Minibinder variants against a bacterial ribosomal subunit interface protein

Target, ribosomal subunit interface protein: MDIRIQSLKFDADTKLITFIEKKLAKLPKYYDEIRSIEVNLSLLPDFENKKVQFKIFIPGNDLVVERHSSRFEDAVIDCISVLKDLLVKVKEKKREI

Starting minibinder: MRIRIDDDGIFVFDEGQLLLSVDRSLGGDNSYFYDEEEDKYIQIRDLTDEEFDELARIVRQNAGSLRRALRAIRRFVRRLRRRRQ

Structure prediction before any mutation:
């Protein structure tokens, strides 16, 4: 499972990158055929200005989730919560023939 | 130029762009300043109470001119980074 983390017009520090990688390492528990994950980090013109977008590449079914918060870490947690639900649904549809 | 300052935060916006975001209520790694010359956000880490108060004063004192405010904030951020090397 390949992970690519990108930040728009800033350098994400090592602590944030490590936090994201740790959270993403748990996703295979919900769906074991994830090929790659793209994470896009950006800053919004807002008070809650930390945006996180996840693109999850699965054979035949790409998922995109994005959230923003006052902290990148909180936006990551919000995205993961949604992704867990989406991955369960993808798994359930795979079982339906 | 739109400014908000409270006990834990300093925010500056202009024309739909975030120029300064300082937020101490959530930890020291969530603050960013837009450096126009580099076209890049510079992270501001671990402001002390004195440094936060100084930055707030700089923003208030220069609220009448975007160019003056950005110049003063940039000088503060550069000075801060030199001290921590």
């Amino acid at each position: 499972m390949d992970i690519r983390i990108q930040s728009l017009k800033f350098d994400a520090d090592t602590k944030l990158i490590t936090f994201i990688e740790k959270k993403l390492a748990k996703l295979p528990k919900y769906y074991d055929e994830i090929r790659s994950i793209e994470v896009n980090l950006s800053l919004l013109p807002d008070f809650e200005n930390k945006k996180v977008q996840f693109k999850i590449f699965i054979p035949g079914n790409d998922l995109v989730v994005e959230r923003h918060s006052s902290r990148f870490e909180d936006a990551v947690i919000d995205c993961i919560s949604v992704l867990k639900d989406l991955l369960v649904k993808v798994k359930e549809k795979k079982r339906e023939i | 130029m739109r400014i908000r300052i409270d006990d834990d935060g300093i925010f500056v916006f202009d024309e739909g762009q975030l120029l300064l975001s300082v937020d101490r209520s959530l930890g020291g790694d969530n603050s960013y300043f837009y450096d126009e010359e580099e076209d890049k956000y510079i992270q501001i880490r671990d402001l002390t109470d004195e440094e936060f108060d100084e930055l707030a004063r700089i923003v208030r004192q220069n609220a009448g001119s975007l160019r003056r405010a950005l110049r003063a904030i940039r000088r503060f951020v550069r000075r801060l980074r030199r001290r921590r090397q």

All structures and effects on binding described here were computed, and none was measured.

The first variant was F13I, and the bottom line was improved predicted binding. Binder F13, on the second strand, had rested against P45, D46 and F47 in a target loop, and isoleucine kept the same partners. The contacts therefore did not explain the gain, although a compact, β-branched side chain may suit this strand better. F13I became the current lead.

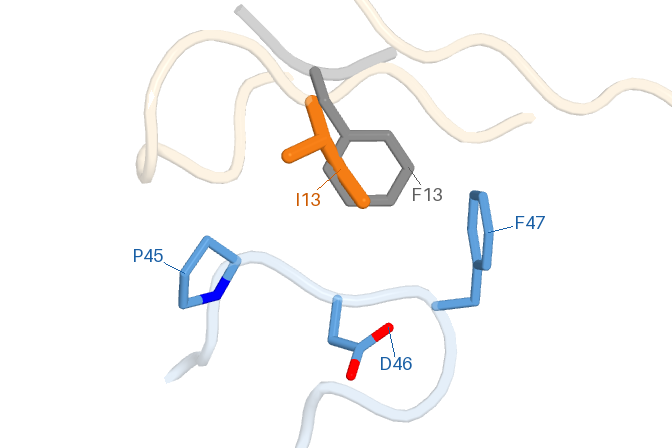
F13I beside target P45, D46 and F47, with the old side chain in gray, the new one in orange and target residues in blue. These views use one predicted model apiece and draw its polar contacts as dashes; the text follows the consensus of the predictions, so the two can differ.

With L26F, recognition of the target was predicted to continue essentially unaltered. Leucine in this binder loop lay against target R71, and so did phenylalanine. An aromatic ring can stack on arginine, but here it found no additional partner, and the substitution was not kept.

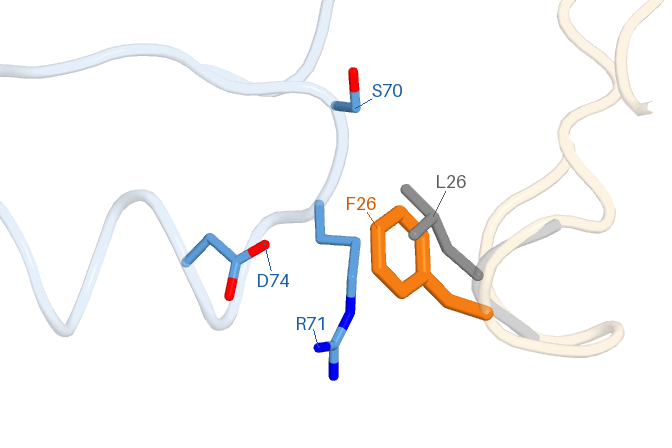
L26F with target S70, R71 and D74.

If F11M were made, binding would probably be severely compromised, according to the model. Binder F11, on the second strand, had packed against target F47. Methionine still reached F47 and also touched target N49, but a flexible chain may have been a poor replacement for a flat ring in this arrangement.

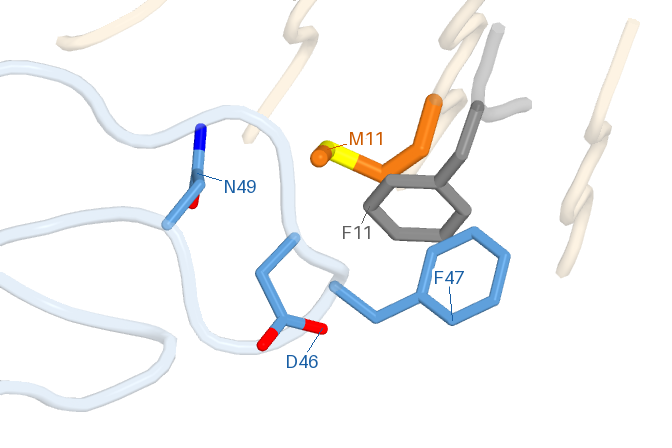
F11M with target D46, F47 and N49.

For R4M, the bottom line was much poorer predicted binding. Arginine on the binder's first strand lay against target F47, as did the methionine that replaced it, so the contacts gave no clear reason. One possibility was that arginine's flat, positively charged tip interacted with the ring in a way methionine could not.

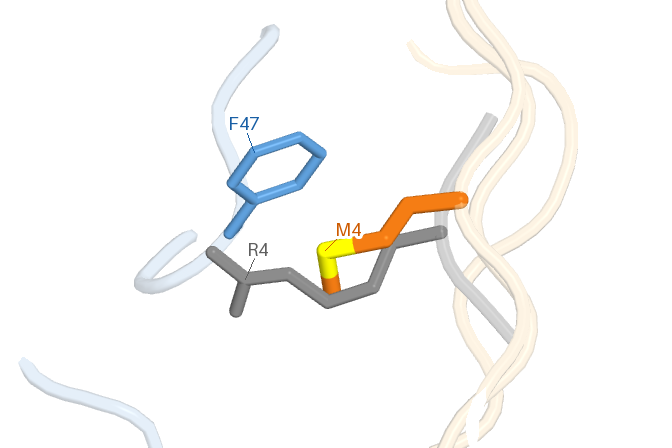
R4M with target F47.

With N30E, recognition was expected to deteriorate sharply. Binder loop residue N30 had made a backbone hydrogen bond with target K50 and packed against R71. Glutamate lost both and placed a negative charge near target D13 and E73, while binder Q43 lost its hydrogen bond to D13. Repulsion from those acidic residues was a likely cause.

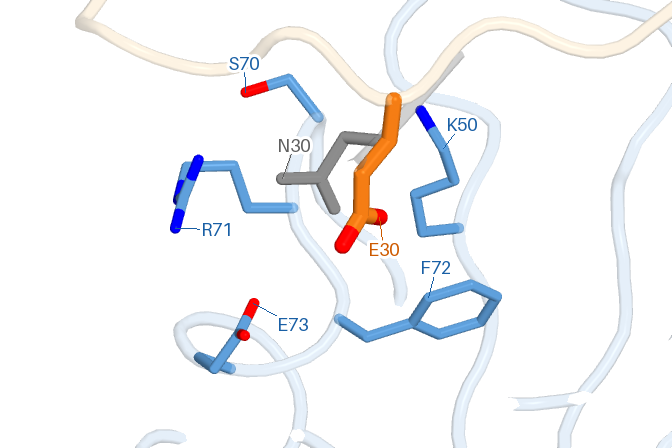
N30E with target K50, S70, R71, F72 and E73.

R4E/L18I/L26Y was predicted to compromise binding badly. In the current lead, these binder positions touched target F47, N49 and R71, respectively. The variant could not be placed reliably on the target, so its contacts were unknown. Losing R4 had already been costly once, but the damage here could not be assigned to any one substitution.

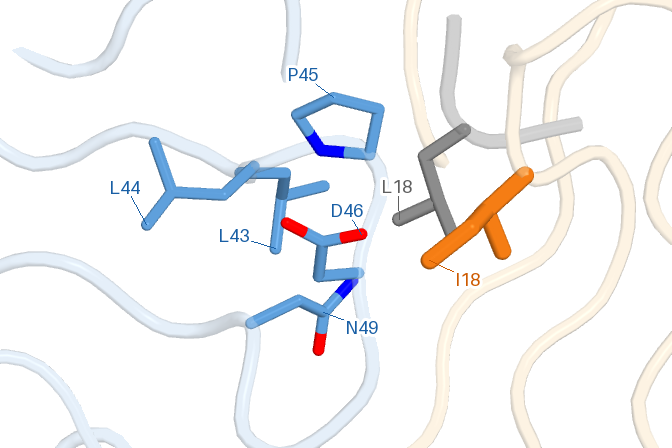
The L18I substitution with target L43, L44, P45, D46 and N49.

The bottom line on Y32R was far weaker predicted binding. Binder Y32, on the fourth strand, had nestled among target F10, L43, K50 and F72. With arginine, the model found no dependable arrangement for the complex. A charged group was probably ill suited to this largely hydrophobic patch, whose lysine was also positive.

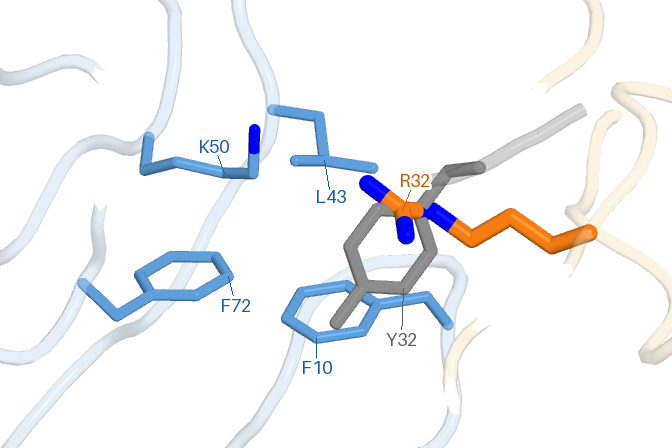
Y32R with target F10, L43, K50 and F72.

With L18A/N30M/Q43R, modelled recognition deteriorated greatly. Binder L18 had packed against target N49, N30 had engaged K50 and R71, and Q43 had hydrogen bonded to D13. The variant shortened the first side chain, made the second nonpolar and gave the third a charge. Its position on the target was too uncertain to show which change mattered.

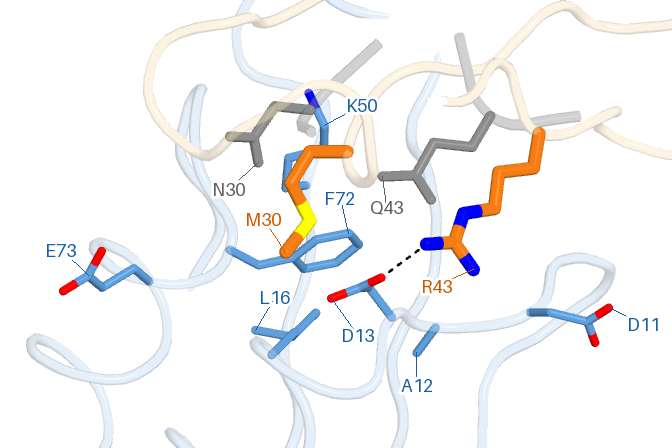
N30M and Q43R with target D11, A12, D13, L16, K50, F72 and E73.

If F11L were made, binding would probably be heavily compromised. Leucine still touched target F47 in the model, but nearby binder I13 no longer did. Together with F11M, this suggested that hydrophobicity alone was not enough at position 11, and that its shape influenced how the rest of the strand met the target loop.

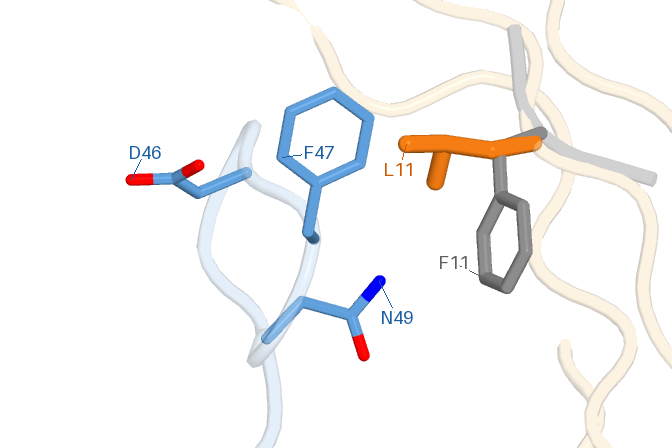
F11L with target D46, F47 and N49.

For D39Q, the result was much poorer computed binding. Binder D39, on the fifth strand, had packed against target K9 and formed a salt bridge with it. Neutral glutamine only grazed the lysine. Binder N30 gained a hydrogen bond to the backbone of target S70, but this apparently did not make up for the lost charge pair.

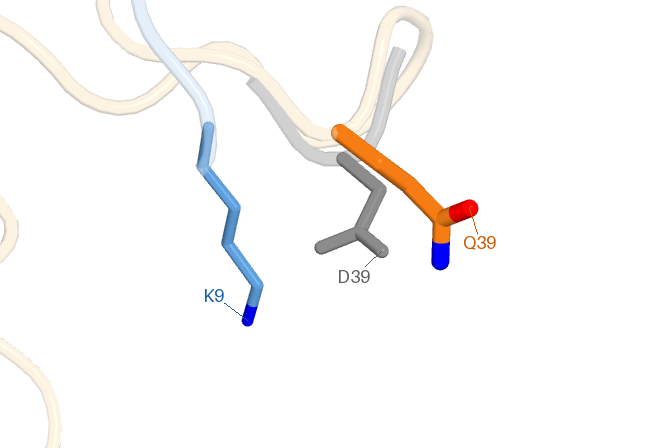
D39Q with target K9.

With I13L/N30K/K40I, recognition was expected to deteriorate steeply. Binder L13 kept its contacts with target P45, D46 and F47, and K30 retained the backbone bond to K50 while trading R71 packing for a salt bridge with E73. Binder I40 still touched target K9, but lacked the lysine's packing on F10 and salt bridge with D11. Elsewhere, binder Y32 lost target F72 and Q43 lost its bond to D13. These losses seemed to outweigh the new charge pair, though no single substitution could be blamed.

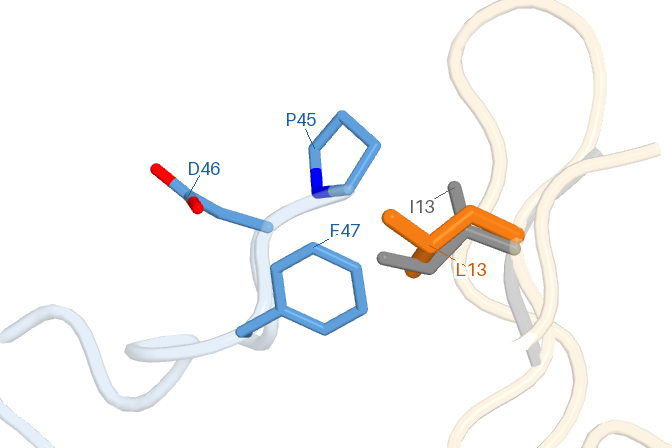
The I13L substitution with target P45, D46 and F47.

F11Y/I13L/N30Q left predicted binding more or less untouched. Binder Y11 kept a ring against target F47, and L13 kept the partners of isoleucine. Binder Q30 preserved the backbone bond to target K50 and, in place of R71, packed against F72 and hydrogen bonded to its backbone and to E73. The extra bonds brought no net benefit in this combination, and the current lead remained F13I.

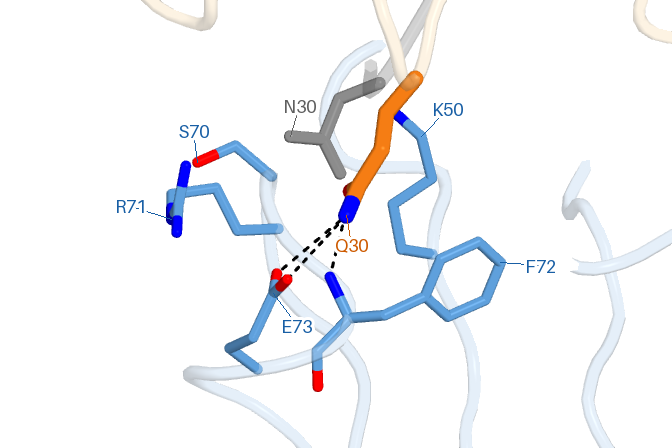
The N30Q substitution with target K50, S70, R71, F72 and E73.

The bottom line on R2E/L26G/E38D was little change in predicted binding. Binder R2, on the first strand, had formed a salt bridge with target D46 and packed against F47, whereas glutamate held neither. Binder G26 only brushed target R71, and loop position 38 made no lasting contact with either side chain. The R2 and L26 contacts thus looked dispensable in this setting, but the variant was not adopted.

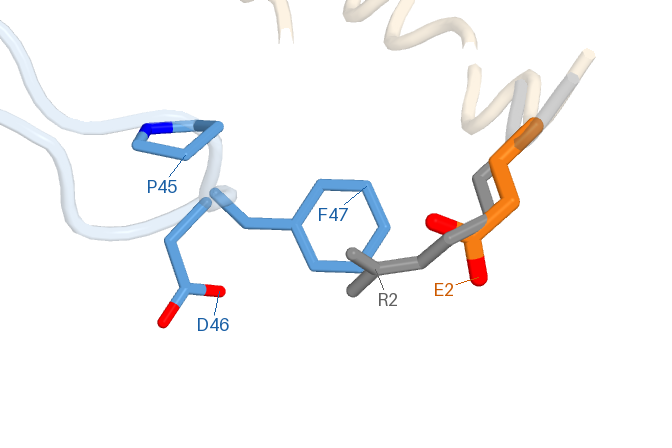
The R2E substitution with target P45, D46 and F47.

With G9F/F11S/L26F, recognition was predicted to improve greatly. On the binder's second strand, G9 had made no stable contact, but F9 packed against target S70 and R71. Binder S11 gave up target F47 and hydrogen bonded to N49, while F26 lay against both R71 and E73. Around them, binder R4 gained a hydrogen bond to target S70, S21 gained one to K50, and L18 reached L44. Binder N30 lost its backbone bond to target K50, and Y32 moved off K50 and F72.

Changes this widespread suggested that the binder had shifted on the target. That could explain why serine was accommodated at position 11 when methionine and leucine had not been. L26F alone had made little difference, but the share of each substitution in the gain was unknown. All three were carried forward with F13I as the current lead.

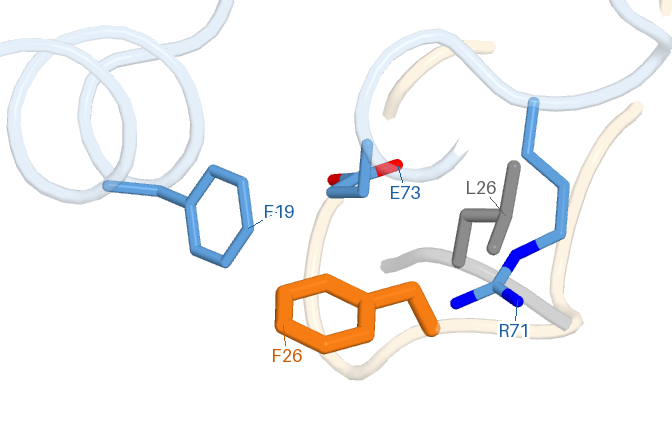
The L26F substitution with target F19, R71 and E73, with the earlier binder superimposed on this variant's pose.

If G28P/D29A/Q61R were made, binding would probably be greatly compromised. Binder loop position 28 only skimmed target D13 and K15 before and after, and helix position 61 had no steady partner. D29A removed a negative charge near target D13, which might have been expected to help. However, binder F9 left target S70 and R71, and R4 lost its bond to S70. Binder S11 settled against target F47, and N30 returned to K50. The binder appeared to have slipped back toward its earlier placement, perhaps because proline constrained the loop.

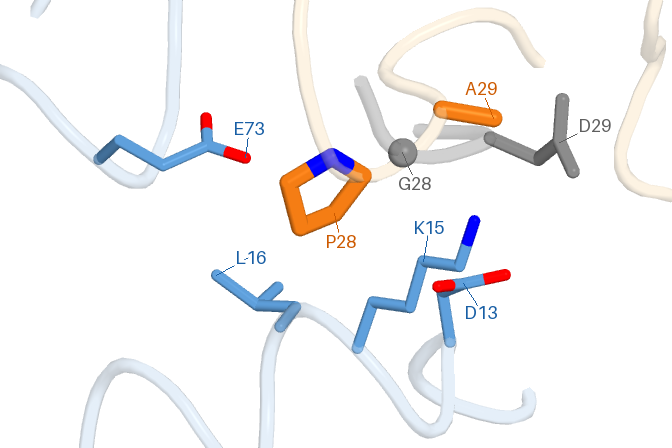
D29A and G28P with target D13, K15, L16 and E73.

For R2Y/G16K/K40E, the bottom line was far poorer predicted binding. Binder Y2 lost the salt bridge with target D46 and hardly reached F47. Loop position 16 remained at the fringe of target P45, and E40 packed against target K9 as lysine had, without forming a salt bridge. Again, binder F9 and R4 lost their hold on the target's S70–R71 segment, while S11 met F47 and N30 met K50. Since an earlier variant had tolerated losing R2, that loss was not a clear explanation.

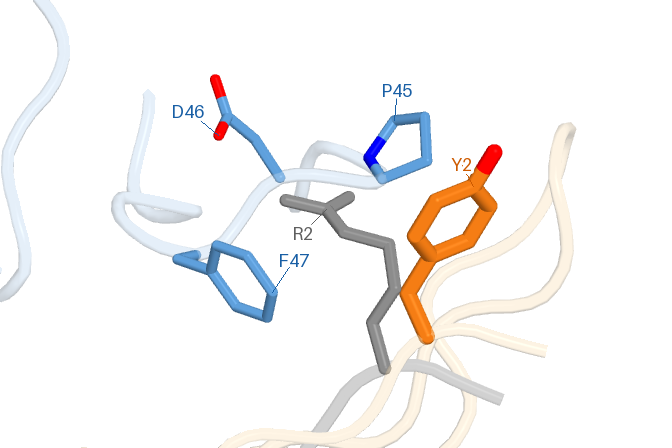
The R2Y substitution with target P45, D46 and F47.

With Y32F, modelled recognition deteriorated sharply. In the current lead, binder Y32 packed against target F10 and L43 and hydrogen bonded to the backbone of D11. Phenylalanine lost that bond, although it kept the packing and added target K50 and F72. The shifts at binder R4, F9, S11 and N30 seen in the preceding two variants recurred. Only a hydroxyl had been removed, which suggested that its bond helped hold the binder in the more favorable placement.

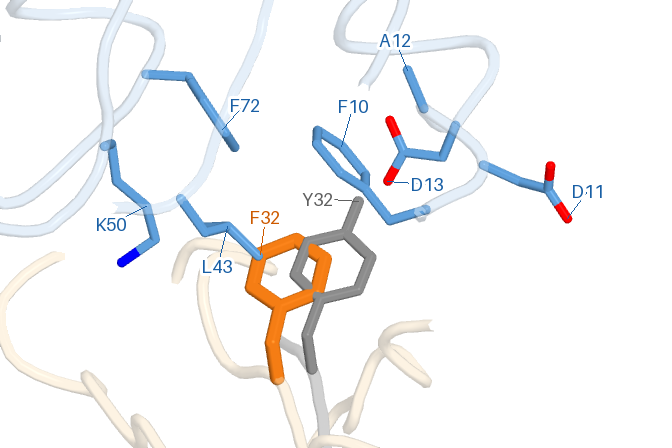
Y32F with target F10, D11, A12, D13, L43, K50 and F72.

The best design overall was G9F/F11S/F13I/L26F. It had a confidently modelled interface and far better predicted binding than the starting minibinder.

Final sequence: MRIRIDDDFISVIDEGQLLLSVDRSFGGDNSYFYDEEEDKYIQIRDLTDEEFDELARIVRQNAGSLRRALRAIRRFVRRLRRRRQ

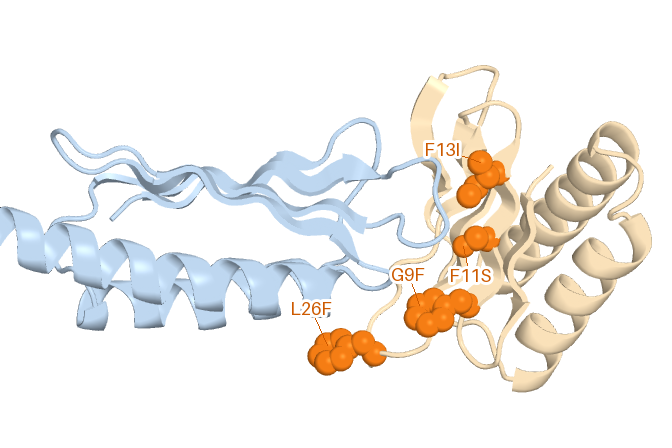
The whole final complex, with the target in pale blue, the binder in pale orange and the side chains that differ from the start as orange spheres.

Overall, the predictions favored a binder that engaged several target loops at once. Single substitutions supported tyrosine at binder position 32, with its ring against target F10 and L43 and its hydroxyl available to the D11 backbone, and an acidic residue at 39 opposite target K9. They also supported arginine at 4 beside target F47, and isoleucine over phenylalanine at 13 against P45–F47. Aromatic rings at binder positions 9 and 26 against target R71, with a small polar serine at 11 bonding to N49, were favored as a set. At binder position 30, a neutral amide suited the surface near target F72 and E73.

The predictions disfavored a negative charge at binder position 30, a neutral replacement for D39, methionine at 4, and arginine or phenylalanine at 32. Methionine and leucine at 11 also fared poorly, though they were tried only before F9 was introduced. In the later variants, much weaker predicted binding consistently accompanied the loss of binder F9 and R4 contacts with the target's S70–R71 segment, so the models favored keeping those contacts over adding packing elsewhere.